Target: Tsi6 family immunity protein from Vandammella animalimorsus.

Target sequence: MIIEDLLTAIAKAKEMTEFRLNVNRNYGVYIHAKEQLENMQDAVAGKISIDGLVIDIGIMAVKELEASDPEYADALSLAAYLFKQWFSRMS

Starting antibody Fv (heavy chain H:, light chain L:, each numbered sequentially): VH: EVQLQQSGPELEKPGASVKISCKASGYTSTLYLMNWVKQSNGKSLEWIGNIFVRPGYPSYNQKFKGRATLTVDKSSSTAYMQLKSLTSEDSAVYYCARGEAFGPVLHYWGQGTTLTVSS VL: DIQMTQSPASLSASVGETVTITCRASKNINNELAWYQQKQGKSPQLLVYNANSLAEGVPSRFSGSGSGTQFSLKINSLQPEDFGSYYCQHYEVDPYTFGGGTKLEIK

Predicted structure:
Amino acid sequence: MIIEDLLTAIAKAKEMTEFRLNVNRNYGVYIHAKEQLENMQDAVAGKISIDGLVIDIGIMAVKELEASDPEYADALSLAAYLFKQWFSRMS
Amino acid sequence: EVQLQQSGPELEKPGASVKISCKASGYTSTLYLMNWVKQSNGKSLEWIGNIFVRPGYPSYNQKFKGRATLTVDKSSSTAYMQLKSLTSEDSAVYYCARGEAFGPVLHYWGQGTTLTVSS
Amino acid sequence: DIQMTQSPASLSASVGETVTITCRASKNINNELAWYQQKQGKSPQLLVYNANSLAEGVPSRFSGSGSGTQFSLKINSLQPEDFGSYYCQHYEVDPYTFGGGTKLEIK
């Protein structure tokens, strides 16, 4: 199911983000990713409205992380992609 | 420049399987969706599915689900489409195609692979 | 699935004429529509994306328009290289279905 895969992808990306925040708490890329992943999780759970929700961590992962941290870029990009697919089906 | 090179023509019998490859080159981002498109009788285009290359996550048109399998080999930048339980209706030209990053627009197309299924 | 109804299926025109090809989506697809050109014996090539944005290198005599469920591709002042087949495709939600195609032939 796409929603199961989405929740799994969000959880993995969040785990990887927290690990990196424990090493560098002030890196804006990690802070931004954490915020968006939490918003994605909350939207899927129905805790916040999807209206006006903008998710750009997939673009950020390509631009900022693909070369330096490819496994993290993969995880963020998959979560963003699956969220977009879920979002399109909810519209 | 991005180039997509597909494997050569295939001749198969009904009930067989085929595996078509698509090798990407040209030094763009490796985070992209590789799409597969079927062209029947030189006119009808059908989206088969795509695969998010580095994560390896496939999505399928329901029409082909269960018969088509999309995979990637990350080390060689090669995507594969396997089609099993072939019938004469599978005779077609098959294209791989990709866009920018993981966008759905098909900017780059392979040269096509002709599959002939004859009994 | 979202169905794309493309018309006409074939069209004869002379060099220098202006032609319009249309696509109708069975559901709202916003602006998530692309147009492809396929010359005989070649792979499809992107002409227009997001309904009205020209792809890199595409001549300005091509233009796309529309939103929602009705879309058009217009070709002004046809050139000999414009003859071939044209397809719309939506990408709002998978499956990303194509229109049936329009074969543009020289009159």

All structures and binding effects described here were predicted by computation, not measured in a laboratory.

## Variant 1

H:Arg54→His with L:Glu32→Trp ranked far worse than the starting design, which remained the incumbent. H:Arg54 had formed a salt bridge with target Asp74, while L:Glu32 had no steady partner. The variant could not be placed reliably. A shorter, mostly neutral histidine would probably lose that bridge, though the bulky tryptophan may also have contributed.

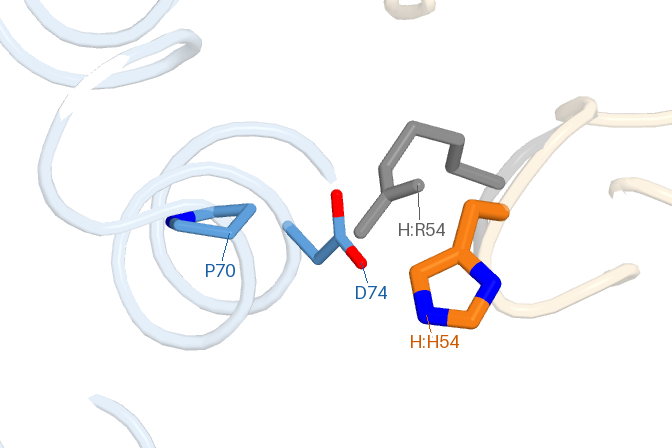
H:Arg54→His overlaid on the earlier pose, with the old side chain gray, the new one orange, and target Pro70 and Asp74 blue. The close-ups each come from a single predicted structure, whose polar contacts are dashed; only those that persist from model to model count as bonds in the text.

## Variant 2

Predicted binding was greatly reduced by H:Leu33→Ile and H:Tyr57→Arg. H:Leu33 had rested against target Tyr81, and H:Tyr57 had hydrogen-bonded to target Asp5 while covering Leu78 and Leu82. No dependable pose emerged. Arginine could in principle pair with the aspartate, but is probably a poor substitute for a ring lying on leucines.

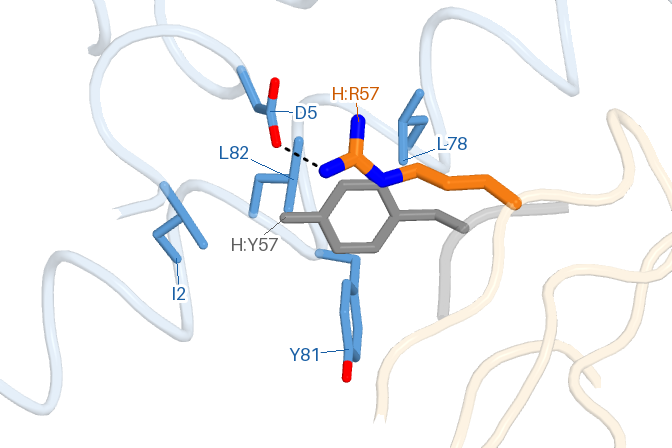
H:Tyr57→Arg beside target Ile2, Asp5, Leu78, Tyr81 and Leu82.

## Variant 3

H:Ser29→Thr plus L:Glu92→Phe ranked better and became the incumbent. Threonine preserved the hydrogen bond to target Glu66. Phenylalanine kept the backbone hydrogen bond to target Ser88 and added packing against that residue, while L:Glu32 gained a salt bridge to target Lys84. The new contacts suggest a light-chain benefit, but neither mutation was tested alone.

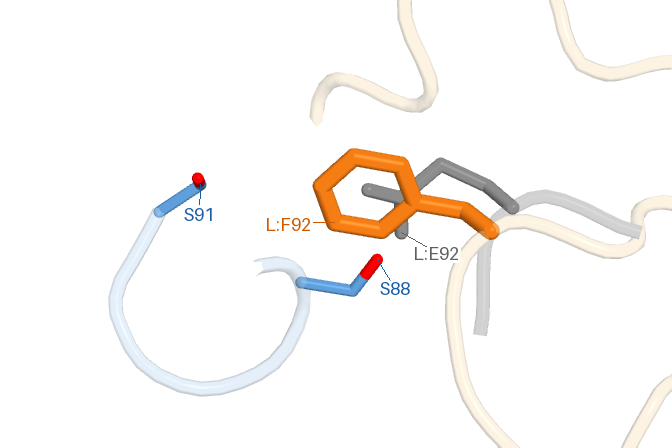
L:Glu92→Phe beside target Ser88 and Ser91.

## Variant 4

L:Asn30→Asp and L:Phe92→Asp left predicted binding about unchanged, so the incumbent stayed. Position L:30 had no steady contact in either form. L:Asp92 only grazed target Ser88, the bridge to target Lys84 disappeared, and H:Phe102 lost its packing against target Val62 and Ser77. The contacts do not explain why these losses cost so little.

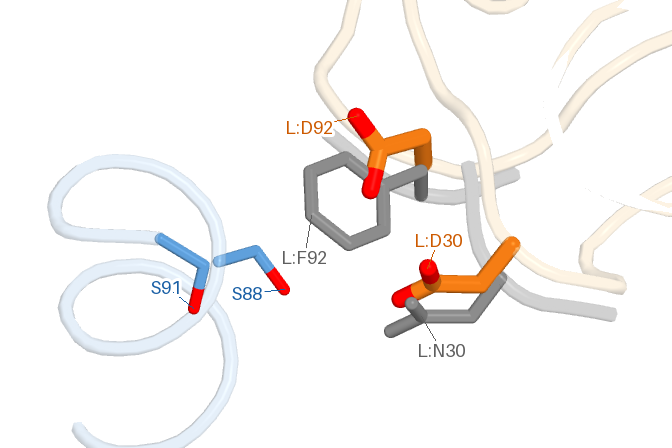
L:Phe92→Asp and L:Asn30→Asp, with target Ser88 and Ser91.

## Variant 5

Combining H:Phe52→Val with L:Glu32→Tyr was predicted to be very damaging. H:Phe52 had lain across target Ser77, Leu78 and Tyr81, and L:Glu32 had paired with target Lys84. Without a trustworthy model of the variant, the explanation is an inference: valine is probably too small to span that helical patch, and tyrosine lacks the charge for a salt bridge.

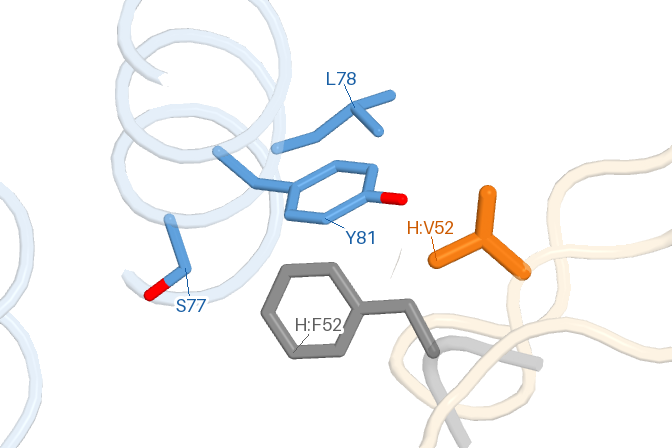
H:Phe52→Val beside target Ser77, Leu78 and Tyr81.

## Variant 6

H:Leu33→Ser with H:Pro55→Ile ranked worse. Serine gave up the leucine's contact with target Tyr81, and position H:55 moved from target Leu78 to Tyr81 as the pose shifted. Target Glu66 exchanged its hydrogen bonds with H:Thr29 and H:Thr30 for ones with H:Thr28 and H:Tyr32. The rearrangement apparently did not make up for the lost hydrophobic packing.

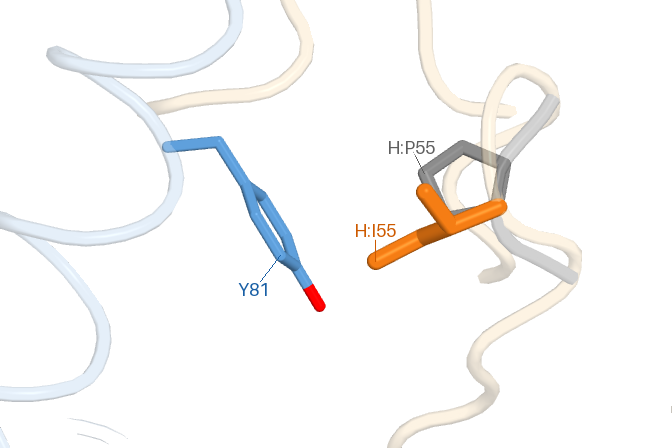
H:Pro55→Ile near target Tyr81, with the old binder overlaid on the new pose.

## Variant 7

H:Tyr57→Met and L:Val93→Glu were expected to hurt binding badly. The tyrosine had contacted target Asp5, Leu78 and Leu82, and the valine had leaned on target Arg89. The variant's placement was uncertain. Methionine is hydrophobic but offers neither ring nor hydroxyl, and any attraction between the new glutamate and the arginine was apparently insufficient.

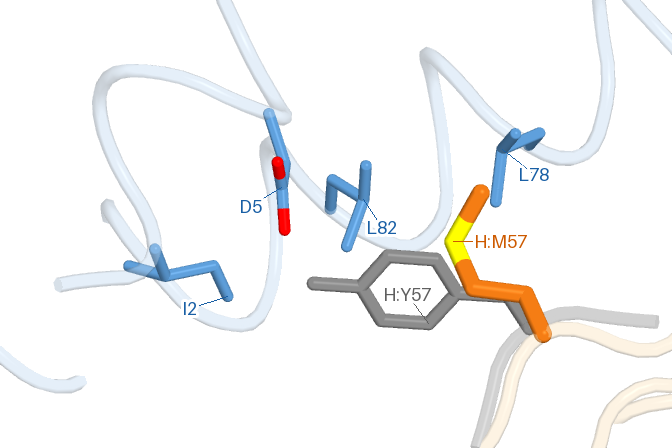
H:Tyr57→Met overlaid on the earlier pose, with target Ile2, Asp5, Leu78 and Leu82.

## Variant 8

With H:Leu31→Asn and H:Asn50→Arg, the design ranked far worse. H:Leu31 had nestled among target Val62, Glu66, Ala73, Asp74 and Ser77, whereas H:Asn50 only brushed target Tyr81. No convincing complex was obtained. Either a polar replacement for the leucine or a long, charged side chain crowding the tyrosine could have been responsible.

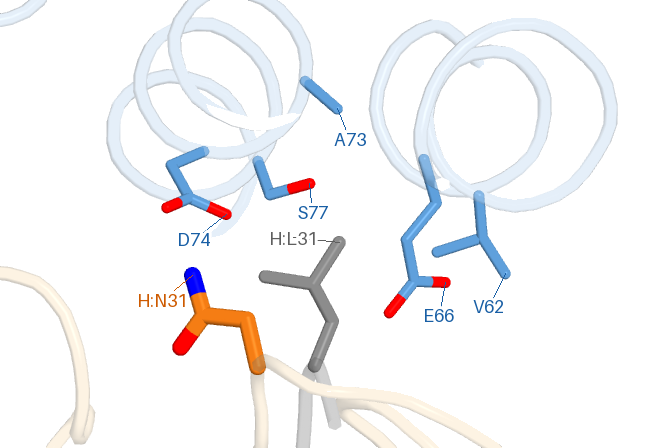
H:Leu31→Asn among target Val62, Glu66, Ala73, Asp74 and Ser77.

## Variant 9

H:Leu31→Val together with H:Pro55→Trp reduced predicted binding. The shorter valine only skimmed the leucine's former site, while tryptophan kept contact with target Leu78 and reached Asp74. New hydrogen bonds formed to target Tyr81, but H:Thr30 lost its bonds to target Glu66. A looser first heavy-chain loop may have outweighed the gains.

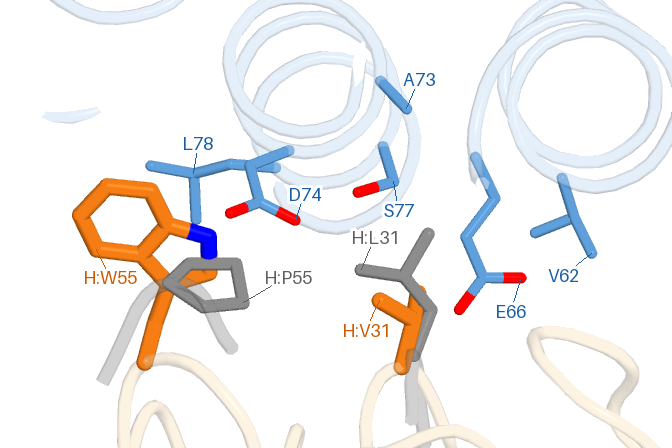
H:Leu31→Val and H:Pro55→Trp, with target Val62, Glu66, Ala73, Asp74, Ser77 and Leu78.

## Variant 10

H:Ala101→Val and H:Phe102→Lys improved predicted binding, and both were carried forward. The local contacts do not explain this: H:101 had no steady partner before or after, and lysine traded packing against target Gly58, Val62, Ser77 and Tyr81 for a faint touch on Ile59. The benefit may have been indirect, since H:Asn50 and L:Tyr96 gained hydrogen bonds to target Tyr81, and L:Asp94 gained a backbone hydrogen bond to target Gln85.

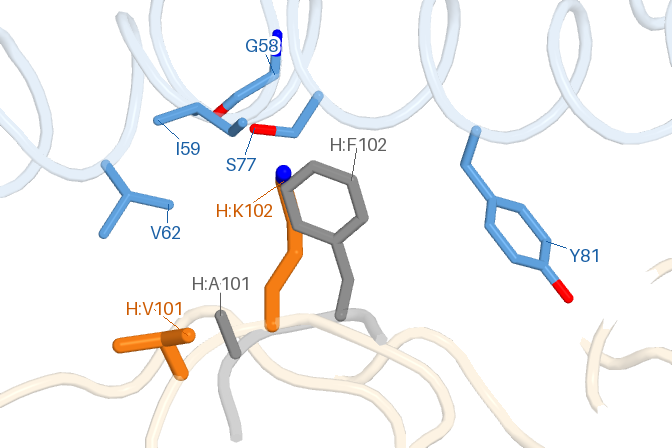
H:Phe102→Lys and H:Ala101→Val, with target Gly58, Ile59, Val62, Ser77 and Tyr81.

## Variant 11

L:Val93→Ile with L:Asp94→Arg ranked far worse than the new incumbent. L:Val93 had packed against target Ser88 and Arg89, and L:Asp94 had formed a salt bridge with that arginine. The variant had no reliable pose. Repulsion between the two arginines seems a likelier cause than the conservative isoleucine, although the mutations were not separated.

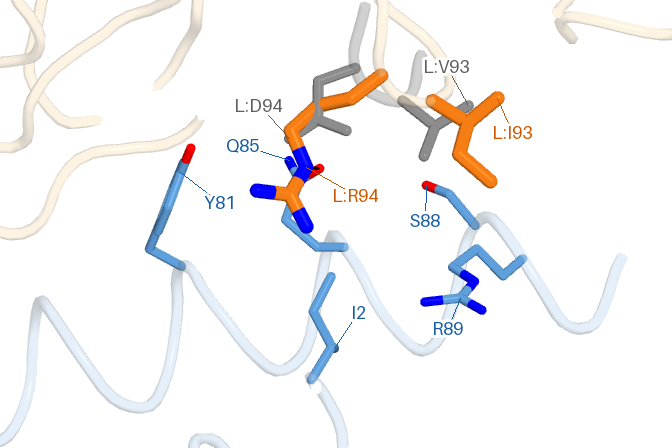
L:Asp94→Arg and L:Val93→Ile, with target Ile2, Tyr81, Gln85, Ser88 and Arg89.

## Variant 12

H:Tyr57→Phe plus L:Asp94→Gly was predicted to be highly damaging. Phenylalanine retained the packing against target Asp5, Leu78 and Leu82 but lost the hydrogen bond to Asp5. Glycine retained the backbone bond to target Gln85 but lost the bridge to Arg89. This suggests that one or both polar links mattered greatly, though glycine may also have loosened the loop.

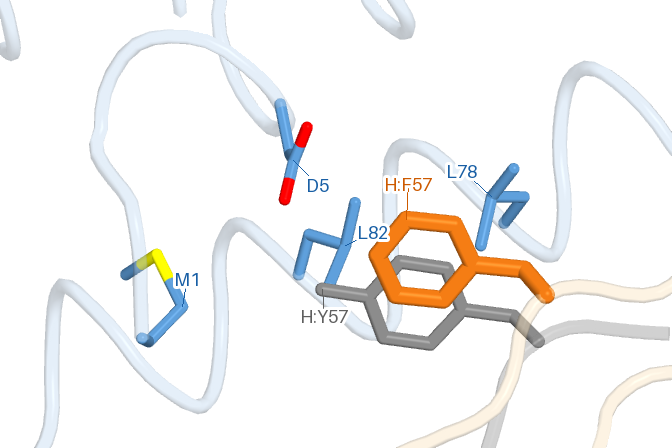
H:Tyr57→Phe beside target Met1, Asp5, Leu78 and Leu82.

## Variant 13

H:Leu31→Trp and H:Pro55→Lys sharply reduced predicted binding. H:Leu31 had made a backbone hydrogen bond to target Glu66 and packed against it, Ala73, Asp74 and Ser77. H:Pro55 had sat on target Leu78. The modelling settled on no clear arrangement, perhaps because tryptophan was too large or lysine unsuited to a hydrophobic neighbor.

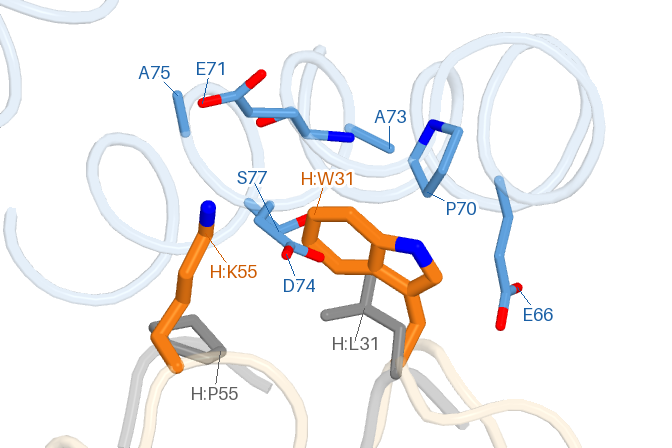
H:Leu31→Trp and H:Pro55→Lys overlaid on the earlier pose, with target residues including Glu66, Ala73, Asp74 and Ser77.

## Variant 14

H:Thr29→Ile and H:Leu31→Ile were predicted to be tolerated, ranking about level with the incumbent without replacing it. H:Ile29 lost the hydrogen bond to target Glu66, while H:Ile31 packed against only target Glu66 and Ala73. That hydrogen bond seemed dispensable here, and a hydrophobic side chain of leucine's size apparently sufficed at H:31.

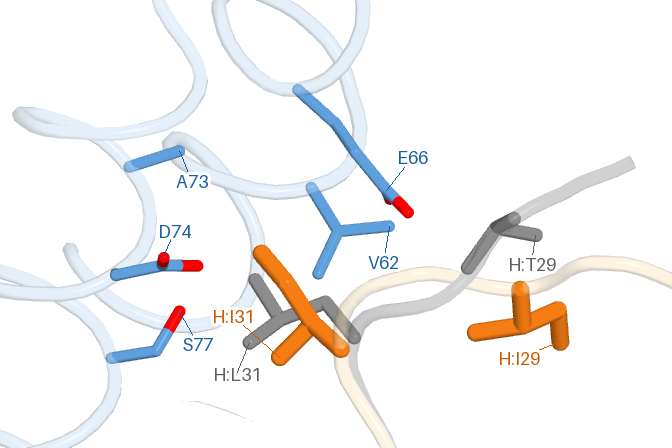
H:Leu31→Ile and H:Thr29→Ile, with target Val62, Glu66, Ala73, Asp74 and Ser77.

## Variant 15

H:Phe52→Asn with L:Tyr91→Arg was expected to hurt severely. The phenylalanine had covered target Ser77, Leu78 and Tyr81, while L:Tyr91 lay just within reach of target Lys84. No credible pose resulted. As in variant 5, removing the H:52 ring is a plausible cause, but so is placing a positive charge near the lysine.

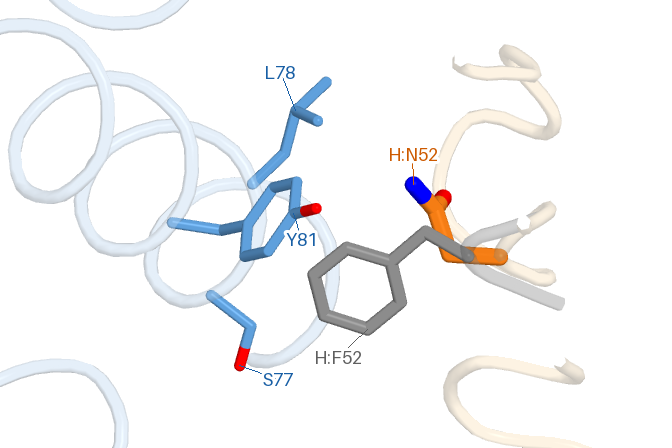
H:Phe52→Asn overlaid on the earlier pose, with target Ser77, Leu78 and Tyr81.

## Variant 16

H:Tyr32→Lys and the reversion H:Lys102→Phe were predicted to be advantageous, giving a new incumbent. Where tyrosine had no steady contact, H:Lys32 formed salt bridges with target Glu66 and Asp74 and packed against Ser77. The restored phenylalanine settled on target Gly58 and Ile59. H:Arg54 also gained a bridge to target Glu66, although H:Leu31 lost its backbone bond there. Charge pairing and renewed packing may both have helped.

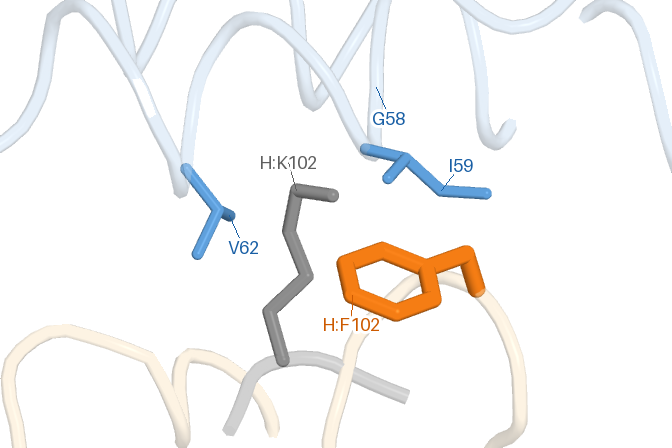
H:Lys102→Phe near target Gly58, Ile59 and Val62, with the old binder overlaid on the new pose.

## Variant 17

H:Tyr57→Asp with H:Phe102→Gln ranked far worse and was not kept. Aspartate retained only a marginal contact with target Leu78, losing Asp5 and Leu82. Glutamine let go of target Gly58 and Ile59, and the bridge from H:Arg54 to target Glu66 vanished. Losing both rings probably cost packing, and target Asp5 may have repelled the new aspartate.

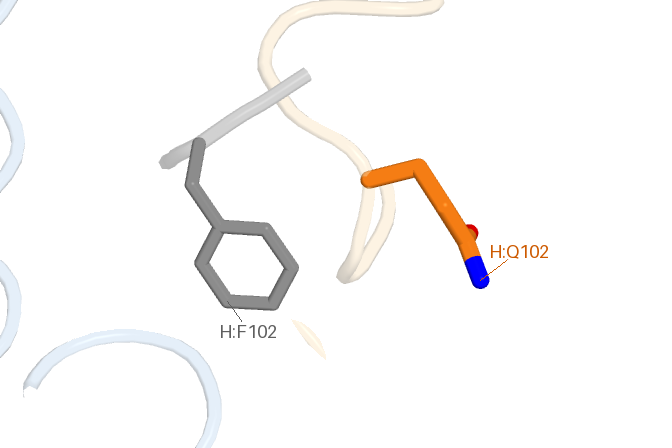
H:Phe102→Gln, with the old binder overlaid on the new pose and no target residue near enough to draw.

## What the predictions favor

The best design was variant 16, which ranked far better than the start and had a confidently predicted interface. It carried H:Ser29→Thr, H:Tyr32→Lys, H:Ala101→Val and L:Glu92→Phe.

Final sequence: VH: EVQLQQSGPELEKPGASVKISCKASGYTTTLKLMNWVKQSNGKSLEWIGNIFVRPGYPSYNQKFKGRATLTVDKSSSTAYMQLKSLTSEDSAVYYCARGEVFGPVLHYWGQGTTLTVSS VL: DIQMTQSPASLSASVGETVTITCRASKNINNELAWYQQKQGKSPQLLVYNANSLAEGVPSRFSGSGSGTQFSLKINSLQPEDFGSYYCQHYFVDPYTFGGGTKLEIK

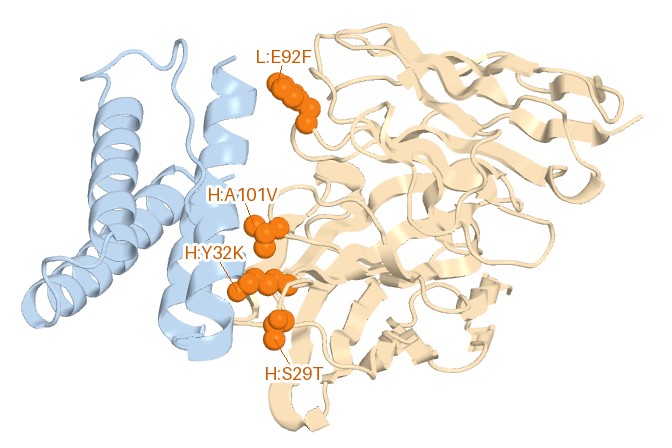
The final complex, with the target pale blue, the binder pale orange and side chains that differ from the start as orange spheres.

The predictions favor aromatic and hydrophobic cover over target Leu78, Tyr81 and Leu82, supplied by H:Leu33, H:Phe52, H:Tyr57 and H:Val101. Hydrogen bonds surround this patch, from H:Tyr57 to target Asp5 and from H:Asn50 and L:Tyr96 to target Tyr81. On either side they favor complementary charges: H:Lys32 and H:Arg54 against target Glu66 and Asp74, and L:Asp94 against target Arg89.

Positions H:29, H:102 and L:92 appeared more adaptable, while H:31 fared best with leucine or isoleucine. Because mutations came in pairs, individual effects remain inferences, but the predictions argue against replacing H:Tyr57, removing the ring at H:52, or giving up the charges at H:54 and L:94.